# A minibinder interface with a Mn-dependent transcriptional regulator

The target was a Mn-dependent transcriptional regulator from Synergistales, or possibly one domain of it: MSGLTPRKEDYLKTIFKLSERNKAVRIKDIAQVMGVRAPTVVGIIAMLKEDGYVNQEPYGYLELTDMGREKAKALIQREQLINRFFEYVLELPSKEAKENACAIEHYISPSCLDRFVAFIEFLHTCPYDKPKFLEHFRQFVSTGNGSACVTCCSCDMYKKDEGSN

The starting design was a minibinder of 68 residues: SPLREFMQTVVLHLMEYGGAPGLVRELLPIMHEARRRVRADPEREAAIVAEYRARLDRAVDDYRAANQ

Predicted complex (target, then binder):
């Protein structure tokens, strides 16, 4: 059991991002980014220390453990993947894509995320220079016509299935 | 797992570059081969992924250099 709540996950990602930009990470830096008061941050940091994700150095600076860094990288990648799926596949505006990714990322199972990956891989098996399936989906969204993909005579995937003519 | 995170990295690159054909031709085989190798030898998953990570990084770097 991972034991990470959505709130702990957000803090862990924030600590990682701060540590990449700079130097020492302090409680007040985290509080500023998260938009909360320092006592709230202190409480979450205590739990992350107990979980083995964070060490607190002399003089109050924070440092991720190896386990914490590895977990934070995986969480950031999860968020990025969901965000990019919304932008690339669903063609949502960047702000909306980010908001929806943030809203759901904590609740998507690893196997569900595997299917995001599999679907993106599948889209790029299209033999054309750009995924024709994706182009037809985007056209469908703009016009409401749902038959474009199955009737496209230029898709090699369908041509191969219809190889007798 | 190392393979899971690797696959996520690959498709992030695919989406970053809009599925550019040159990159797709390099990255899809990397995904297929890495998956097959790990399935055949799960105990060496991390080592296998490291091999394909080097190929992935080279392919992405070459693509970036050619499209500057």
């Amino acid at each position: 059991m991972s034991g990470l709540t959505p709130r702990k996950e957000d803090y862990l990602k924030t600590i990682f991002k701060l540590s990449e930009r700079n130097k020492a990470v302090r409680i007040k830096d985290i509080a500023q980014v998260m938009g909360v008061r320092a006592p709230t941050v202190v409480g979450i940091i205590a739990m992350l220390k107990e979980d083995g994700y964070v060490n607190q150095e002399p003089y109050g600076y924070l440092e991720l453990t190896d386990m914490g860094r590895e977990k934070a990288k995986a969480l950031i990648q999860r968020e990025q993947l969901i965000n990019r799926f919304f932008e690339y596949v669903l063609e949502l505006p960047s702000k909306e894509a980010k908001e929806n990714a943030c809203a759901i990322e904590h609740y998507i199972s690893p196997s569900c995320l595997d299917r995001f990956v599999a679907f993106i891989e599948f889209l790029h098996t299209c033999p054309y220079d750009k995924p024709k399936f994706l182009e037809h989906f985007r056209q469908f969204v703009s016009t409401g016509n749902g038959s474009a993909c199955v009737t496209c005579c230029s898709c090699d995937m369908y041509k191969k299935d219809e190889g007798s003519n | 797992s190392p393979l899971r995170e690797f696959m996520q990295t690959v498709v992030l690159h695919l989406m970053e570059y809009g599925g550019a054909p040159g990159l797709v031709r390099e990255l899809l085989p990397i995904m297929h081969e890495a998956r097959r190798r790990v399935r055949a030898d799960p105990e060496r998953e991390a080592a296998i992924v490291a091999e394909y990570r080097a190929r992935l990084d080279r392919a992405v770097d070459d693509y970036r250099a050619a499209n500057q």

The site was mostly helical. Binder helix 1 lay across target Q77, L81, R84 and Y88 and reached D114, V117, I120 and H124, while binder helix 2 faced target E121, H124, T125 and the loop residue D129. All structures and binding outcomes were predicted from computed models, and none was measured. Each trial was made on the template, the best design up to that point, and compared with it.

## Helix 2 and the loop before it

Trial 1 made L28→N in binder helix 2, where the leucine had rested against target H124 and T125. The mutation was predicted to impair binding. Asparagine formed a hydrogen bond to the backbone of H124 but gave up the packing, and the new bond probably did not repay that loss.

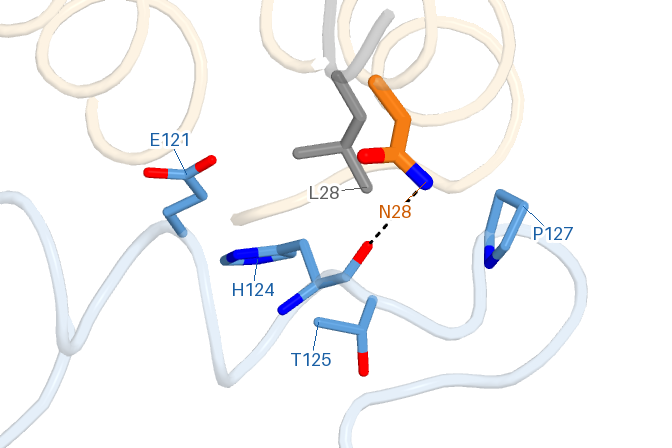
L28→N beside target E121, H124, T125 and P127, with the old side chain in gray, the new one in orange and target residues in blue. In every panel, a dashed line is a polar contact in that particular model; some don't hold up in repeat predictions, and the text doesn't count them.

Trial 2 introduced G19→D in the binder loop, whose glycine had only grazed target Y88, H124 and D129. Predicted affinity was essentially unchanged, and the template stood. The aspartate found no lasting partner, which may explain the indifference, although binder L28 lost its contact with target T125.

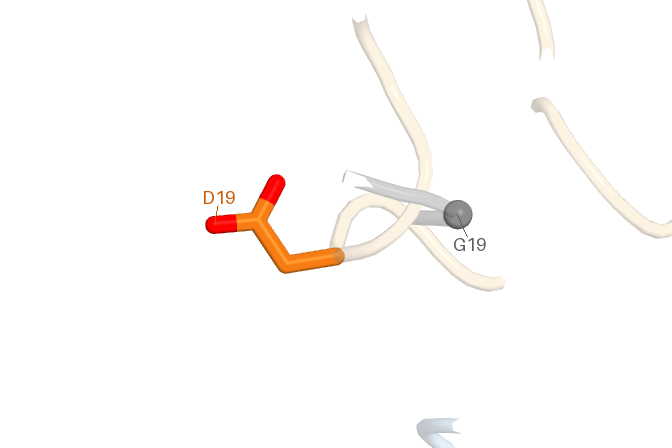
G19→D, with the old binder superposed on the new pose and no target residue near enough to be drawn.

## The face of helix 1 and its surroundings

Trial 3 combined M7→V + Q8→H + V11→Y. Binder M7 had brushed target V117, Q8 had hydrogen-bonded to Q77 and lain against L81, and V11 had sat on V117 and I120. The variant was a poorer predicted binder. V7 stayed marginal, H8 exchanged Q77 for a hydrogen bond to target D114 while touching L81, L113 and V117, and Y11 extended to E121. Some contacts appeared elsewhere, but others vanished, including the bond from binder E5 to target Q77. The bulky tyrosine may have shifted the helix, though no mutation could be blamed individually.

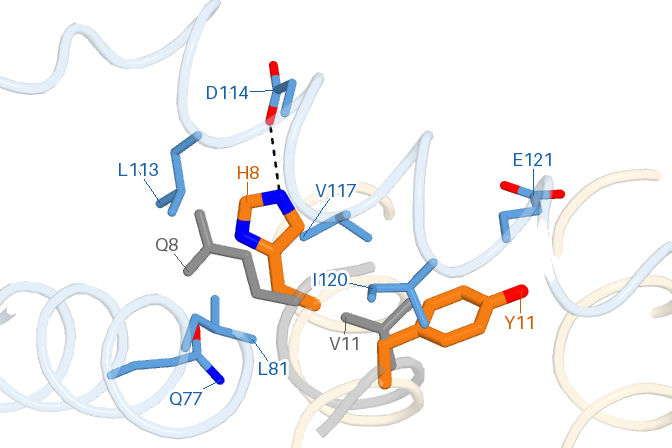
Q8→H and V11→Y among target Q77, L81, L113, D114, V117, I120 and E121.

In trial 4, L14→A shortened a binder side chain that had leaned on target H124. Predicted affinity was lower. Alanine scarcely reached the histidine, and binder L28 also lost target T125, suggesting that position 14 needed enough nonpolar bulk to support this region.

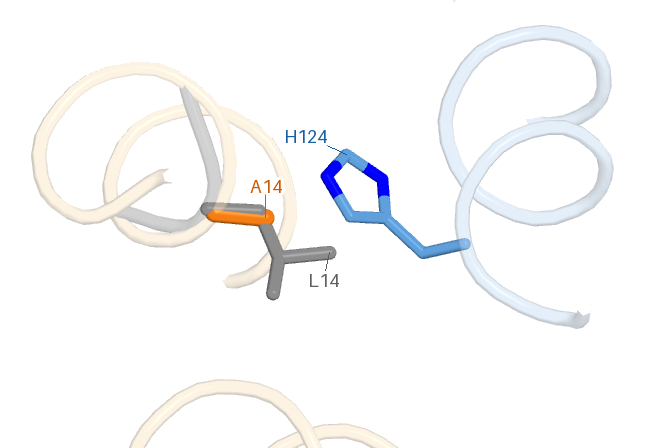
L14→A next to target H124.

Trial 5 placed P21→H at the start of binder helix 2, where proline had contacted target D129. No appreciable change in binding was predicted, and proline was retained. Histidine met the same aspartate without a hydrogen bond or salt bridge, so one ring apparently served as well as the other.

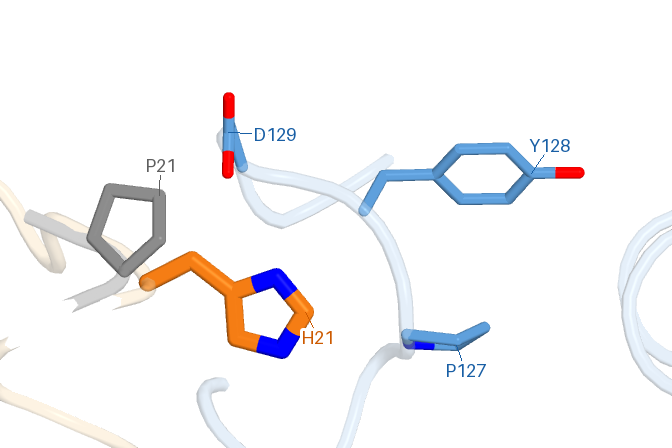
P21→H near target P127, Y128 and D129.

Trial 6 made M7→F, replacing the methionine at the fringe of target V117. The mutation was expected neither to help nor to hurt and was not kept. Phenylalanine made the same glancing contact, so its aromatic surface probably had little to be buried against.

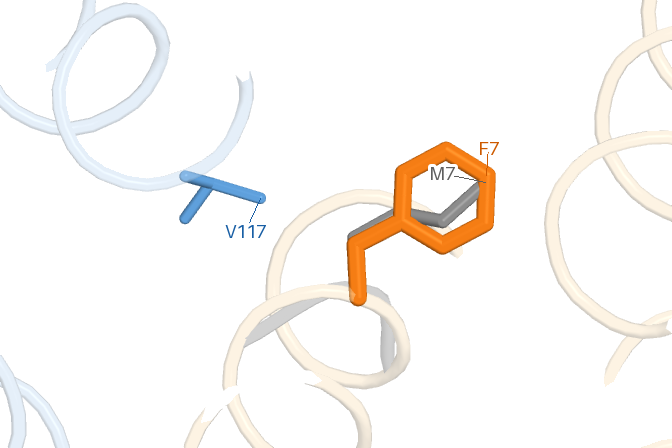
M7→F beside target V117.

## Around target Q77, and the binder loop

Trial 7 applied L12→F to a binder leucine nestled among target Q77, Q80, L81 and R84. It was predicted to weaken binding. Phenylalanine kept the other partners but lost Q77, and a new contact between binder L28 and target E121 did not compensate. A flat ring seemed to fit this surface less well than a branched aliphatic chain.

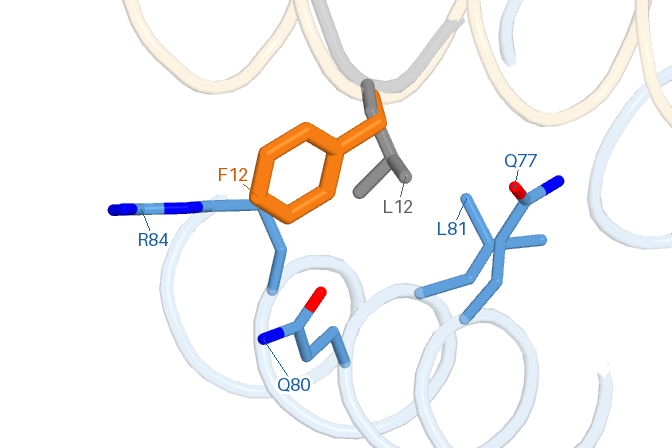
L12→F against target Q77, Q80, L81 and R84.

Trial 8 made E5→L near the start of binder helix 1, where the residue had formed a backbone hydrogen bond to target Q77. The mutation was predicted to improve binding, and this design became the template. Leucine preserved the bond and added packing against target A74. A backbone bond does not require a carboxylate, so the gain plausibly came from covering the alanine's methyl group with a nonpolar side chain.

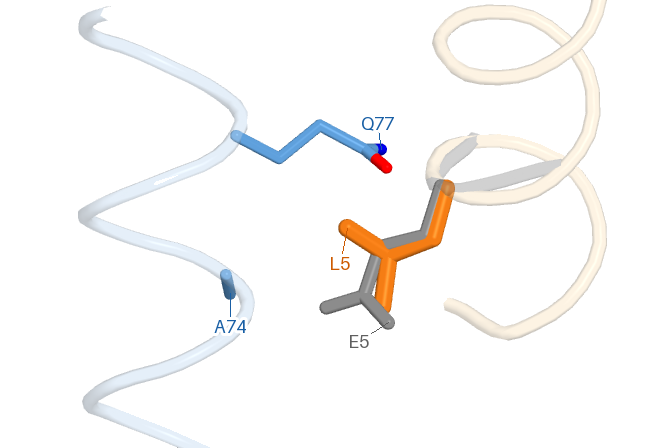
E5→L with target A74 and Q77.

Trial 9 repeated G19→D on the new template, in which the glycine again lay just within reach of target Y88, H124 and D129. Predicted binding stayed about level, and the template was unchanged. Aspartate only skimmed target K130, apparently too loosely to benefit from the opposite charge.

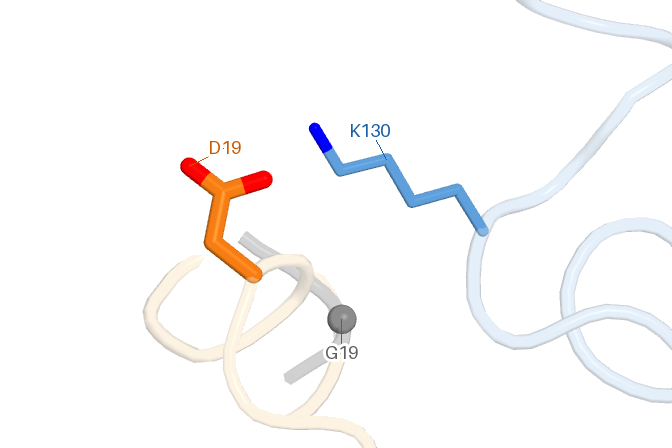
G19→D near target K130, with the old binder superposed on the new pose.

## Target E121 and the neighbouring nonpolar surface

Trial 10 introduced R35→K in binder helix 2, whose arginine had formed a salt bridge with target E121. Predicted affinity was much the same, so arginine stayed. Lysine maintained the bridge, suggesting that the positive charge mattered more than the group carrying it.

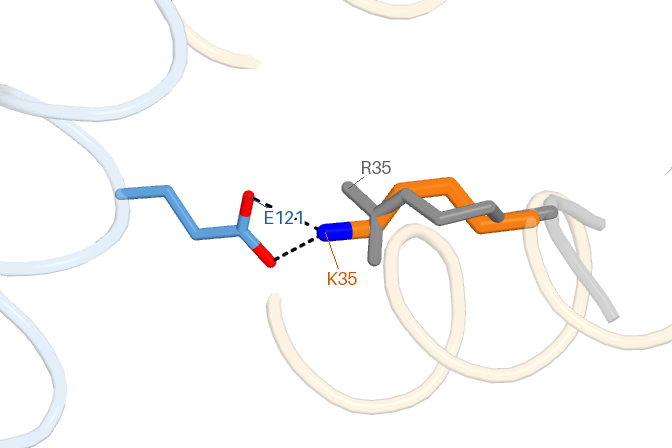
R35→K opposite target E121.

Trial 11 made M15→Y. The binder methionine had lain against target R84, Y88 and I120, with a backbone hydrogen bond to R84. The mutation was expected to hurt binding. Yet tyrosine kept those contacts, and it also touched target L81 and F85 and hydrogen-bonded to their backbones, while binder L12 lost R84. The contacts did not readily explain the result, although accommodating a rigid ring and burying its hydroxyl may have been costly.

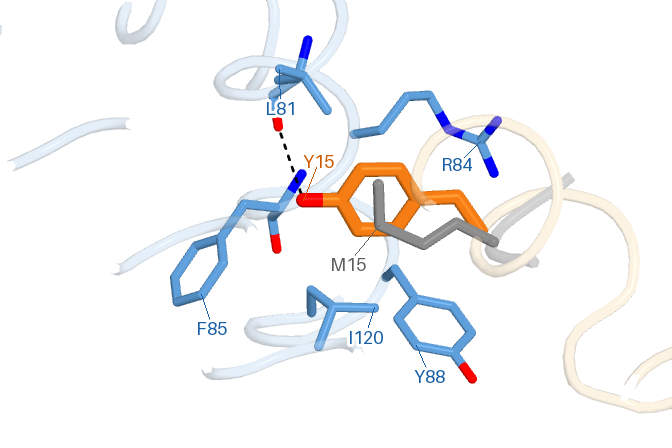
M15→Y among target L81, R84, F85, Y88 and I120.

In trial 12, V11→A reduced the binder residue seated on target V117 and I120. Predicted affinity was higher, and the mutation joined E5→L in the template. Alanine still touched both residues, while binder L14 gained packing against I120 and a backbone hydrogen bond to target H124. The smaller side chain probably let helix 1 settle closer, a reading consistent with the poorer prediction for the combination containing Y11.

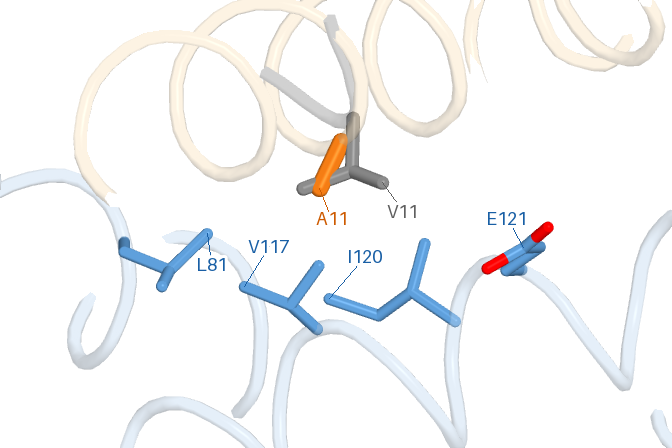
V11→A facing target L81, V117, I120 and E121.

## Target H124 and the polar margins

Trial 13 made L14→D, replacing the binder leucine that now contacted target I120 and H124 and bonded to the latter through its backbone. This was predicted to impair binding. Aspartate still touched both and hydrogen-bonded to H124, but stripping water from a carboxylate beside isoleucine was probably unfavourable. As with alanine, the result pointed to a need for a substantial nonpolar side chain.

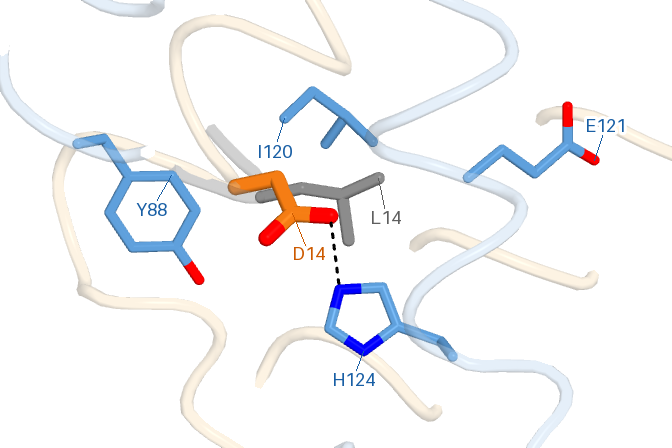
L14→D with target Y88, I120, E121 and H124.

Trial 14 introduced T9→Y at a binder threonine that had hydrogen-bonded to target Q77. The variant was a comparable predicted binder and was not adopted. Tyrosine lost the bond and hardly met Q77, which suggested that this bond was dispensable, perhaps because binder L5 and Q8 also held the glutamine.

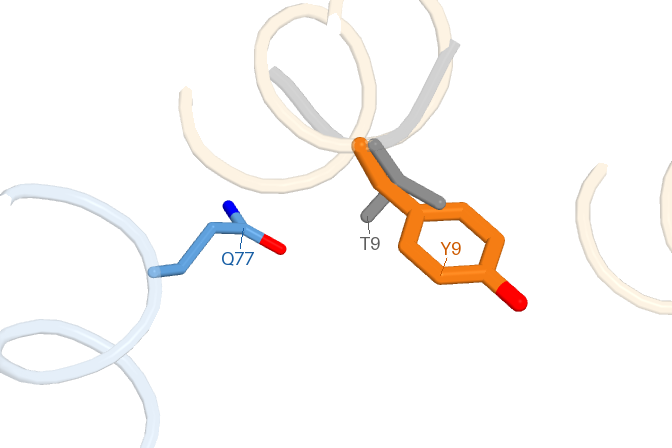
T9→Y beside target Q77.

Trial 15 made L28→H at the binder leucine lying against target H124 and T125. Predicted binding showed no clear change, and leucine remained. Histidine retained both contacts, touched target E121 and hydrogen-bonded to its backbone, while binder L14 lost its bond to H124. Unlike asparagine, histidine preserved the packing, which may be why it was tolerated.

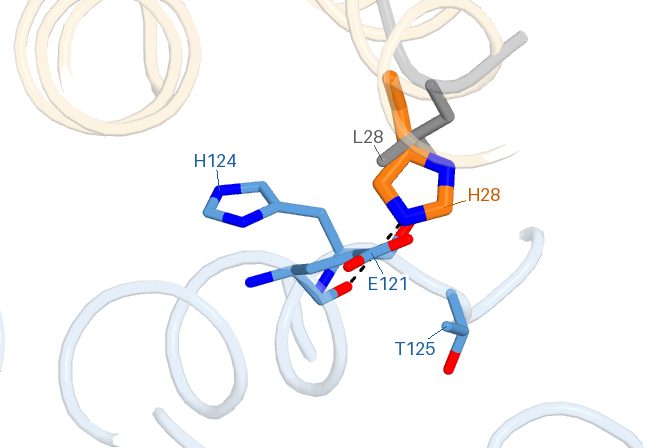
L28→H against target E121, H124 and T125.

## The charged residues of the site

Trial 16 combined R4→S + G18→S + H32→Q. Binder R4 had touched target P110 and formed a salt bridge with D114, G18 had lightly brushed Y88, H124 and D129, and H32 had lacked a stable partner. The set was predicted to be roughly neutral and was not carried forward. S4 hydrogen-bonded to D114, S18 rested on Y88 and Q32 just reached target E121, while binder M15 lost its backbone bond to target R84. Gains and losses may have cancelled, or each may have been small.

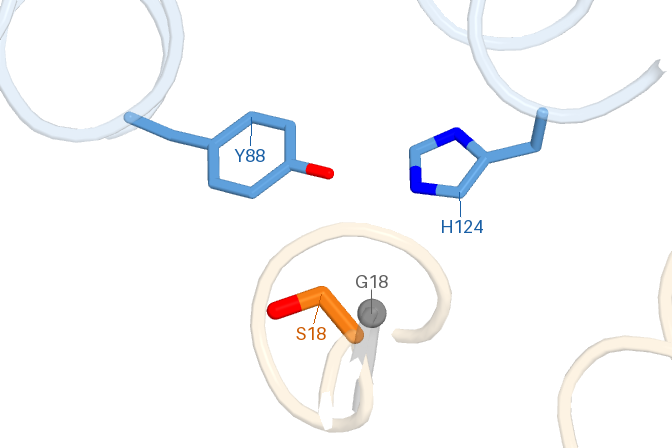
G18→S near target Y88 and H124.

Trial 17 made R35→M at the binder arginine paired with target E121. Predicted affinity was far lower. Methionine, long but uncharged, made no persistent contact with the target. Taken with the tolerance of lysine, this strongly suggested that the salt bridge was the important feature of position 35.

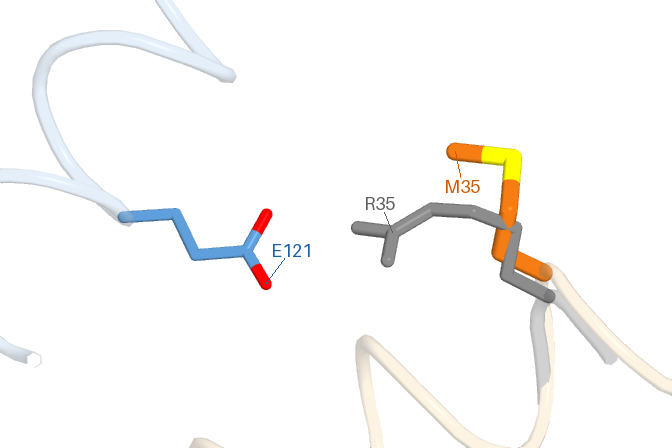
R35→M opposite target E121.

Trial 18 combined L14→F + E16→D + R25→E. Binder L14 had engaged target I120 and H124, E16 had grazed R84, and R25 had made no consistent contact. Together they were predicted to weaken binding. F14 kept the packing but lost the backbone bond to H124, and binder L28 also lost that histidine. D16 formed a salt bridge with R84, binder H32 gained a hydrogen bond to target E121, and E25 remained unengaged. Disruption around H124 may have outweighed the new polar contacts, but the mutations were not tested separately.

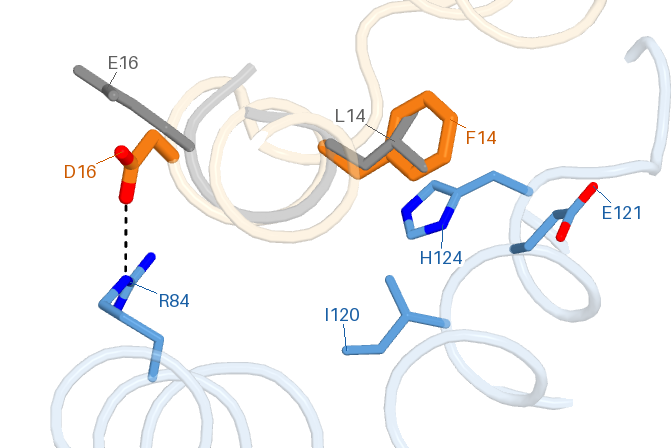
L14→F and E16→D with target R84, I120, E121 and H124.

Trial 19 combined M7→Q + G19→D + H32→R. Binder M7 had been in marginal contact with target V117, while G19 and H32 had no regular partners in this template. The combination was predicted to strengthen binding and became the template. Q7 stayed marginal and D19 unengaged, whereas R32 lay along target E121, formed a salt bridge with it and hydrogen-bonded to T125. Arginine's reach and charge offered the likeliest explanation, especially as G19→D had been neutral on earlier templates, but no variant isolated its effect.

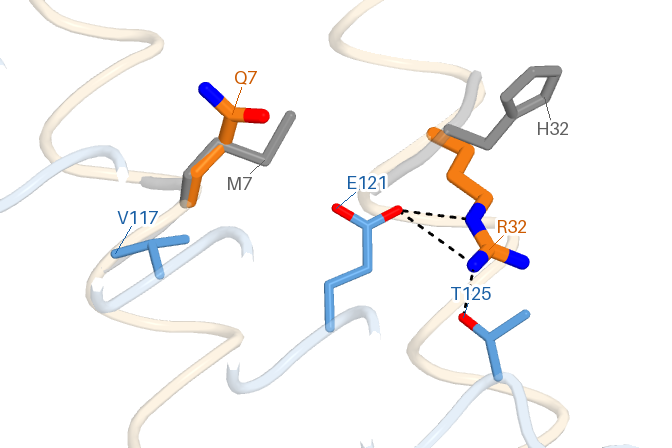
H32→R and M7→Q with target V117, E121 and T125.

## The interface as a whole

The best design came from trial 19 and carried E5→L + M7→Q + V11→A + G19→D + H32→R. It was a far better predicted binder than the starting design, and its interface was modelled with confidence.

Its sequence was: SPLRLFQQTVALHLMEYGDAPGLVRELLPIMREARRRVRADPEREAAIVAEYRARLDRAVDDYRAANQ

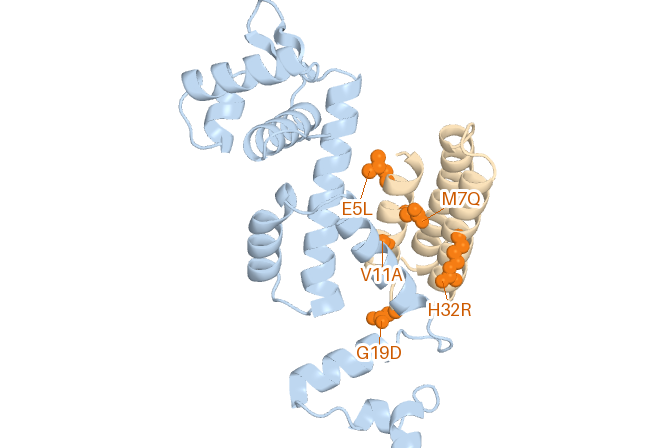
The final complex, with the target in pale blue, the binder in pale orange and the side chains that differ from the start as orange spheres.

On binder helix 1, the predictions favoured a closely fitting, largely nonpolar face: leucine at 5 against target A74, a small residue at 11 over V117 and I120, leucine at 12 between Q77 and R84, leucine at 14 against I120 and H124, and flexible methionine at 15. Binder Q8 and R4 supplied polar links to target Q77 and D114, though neither was tested alone. On helix 2, they favoured a residue at 28 large enough to pack against target H124, a positive charge at 35 for E121, and probably arginine at 32 for the same glutamate. Binder positions 7, 9, 19 and 21 tolerated the single mutations tried.

The predictions argued most strongly against removing the charge at 35. They also disfavoured the aromatic residues tried at 12 and 15, and possibly those at 11 and 14, along with alanine or aspartate at 14 and asparagine at 28. Additional contacts did not by themselves make a better predicted binder, and side chains matched in size and charge to the local target surface appeared to matter more.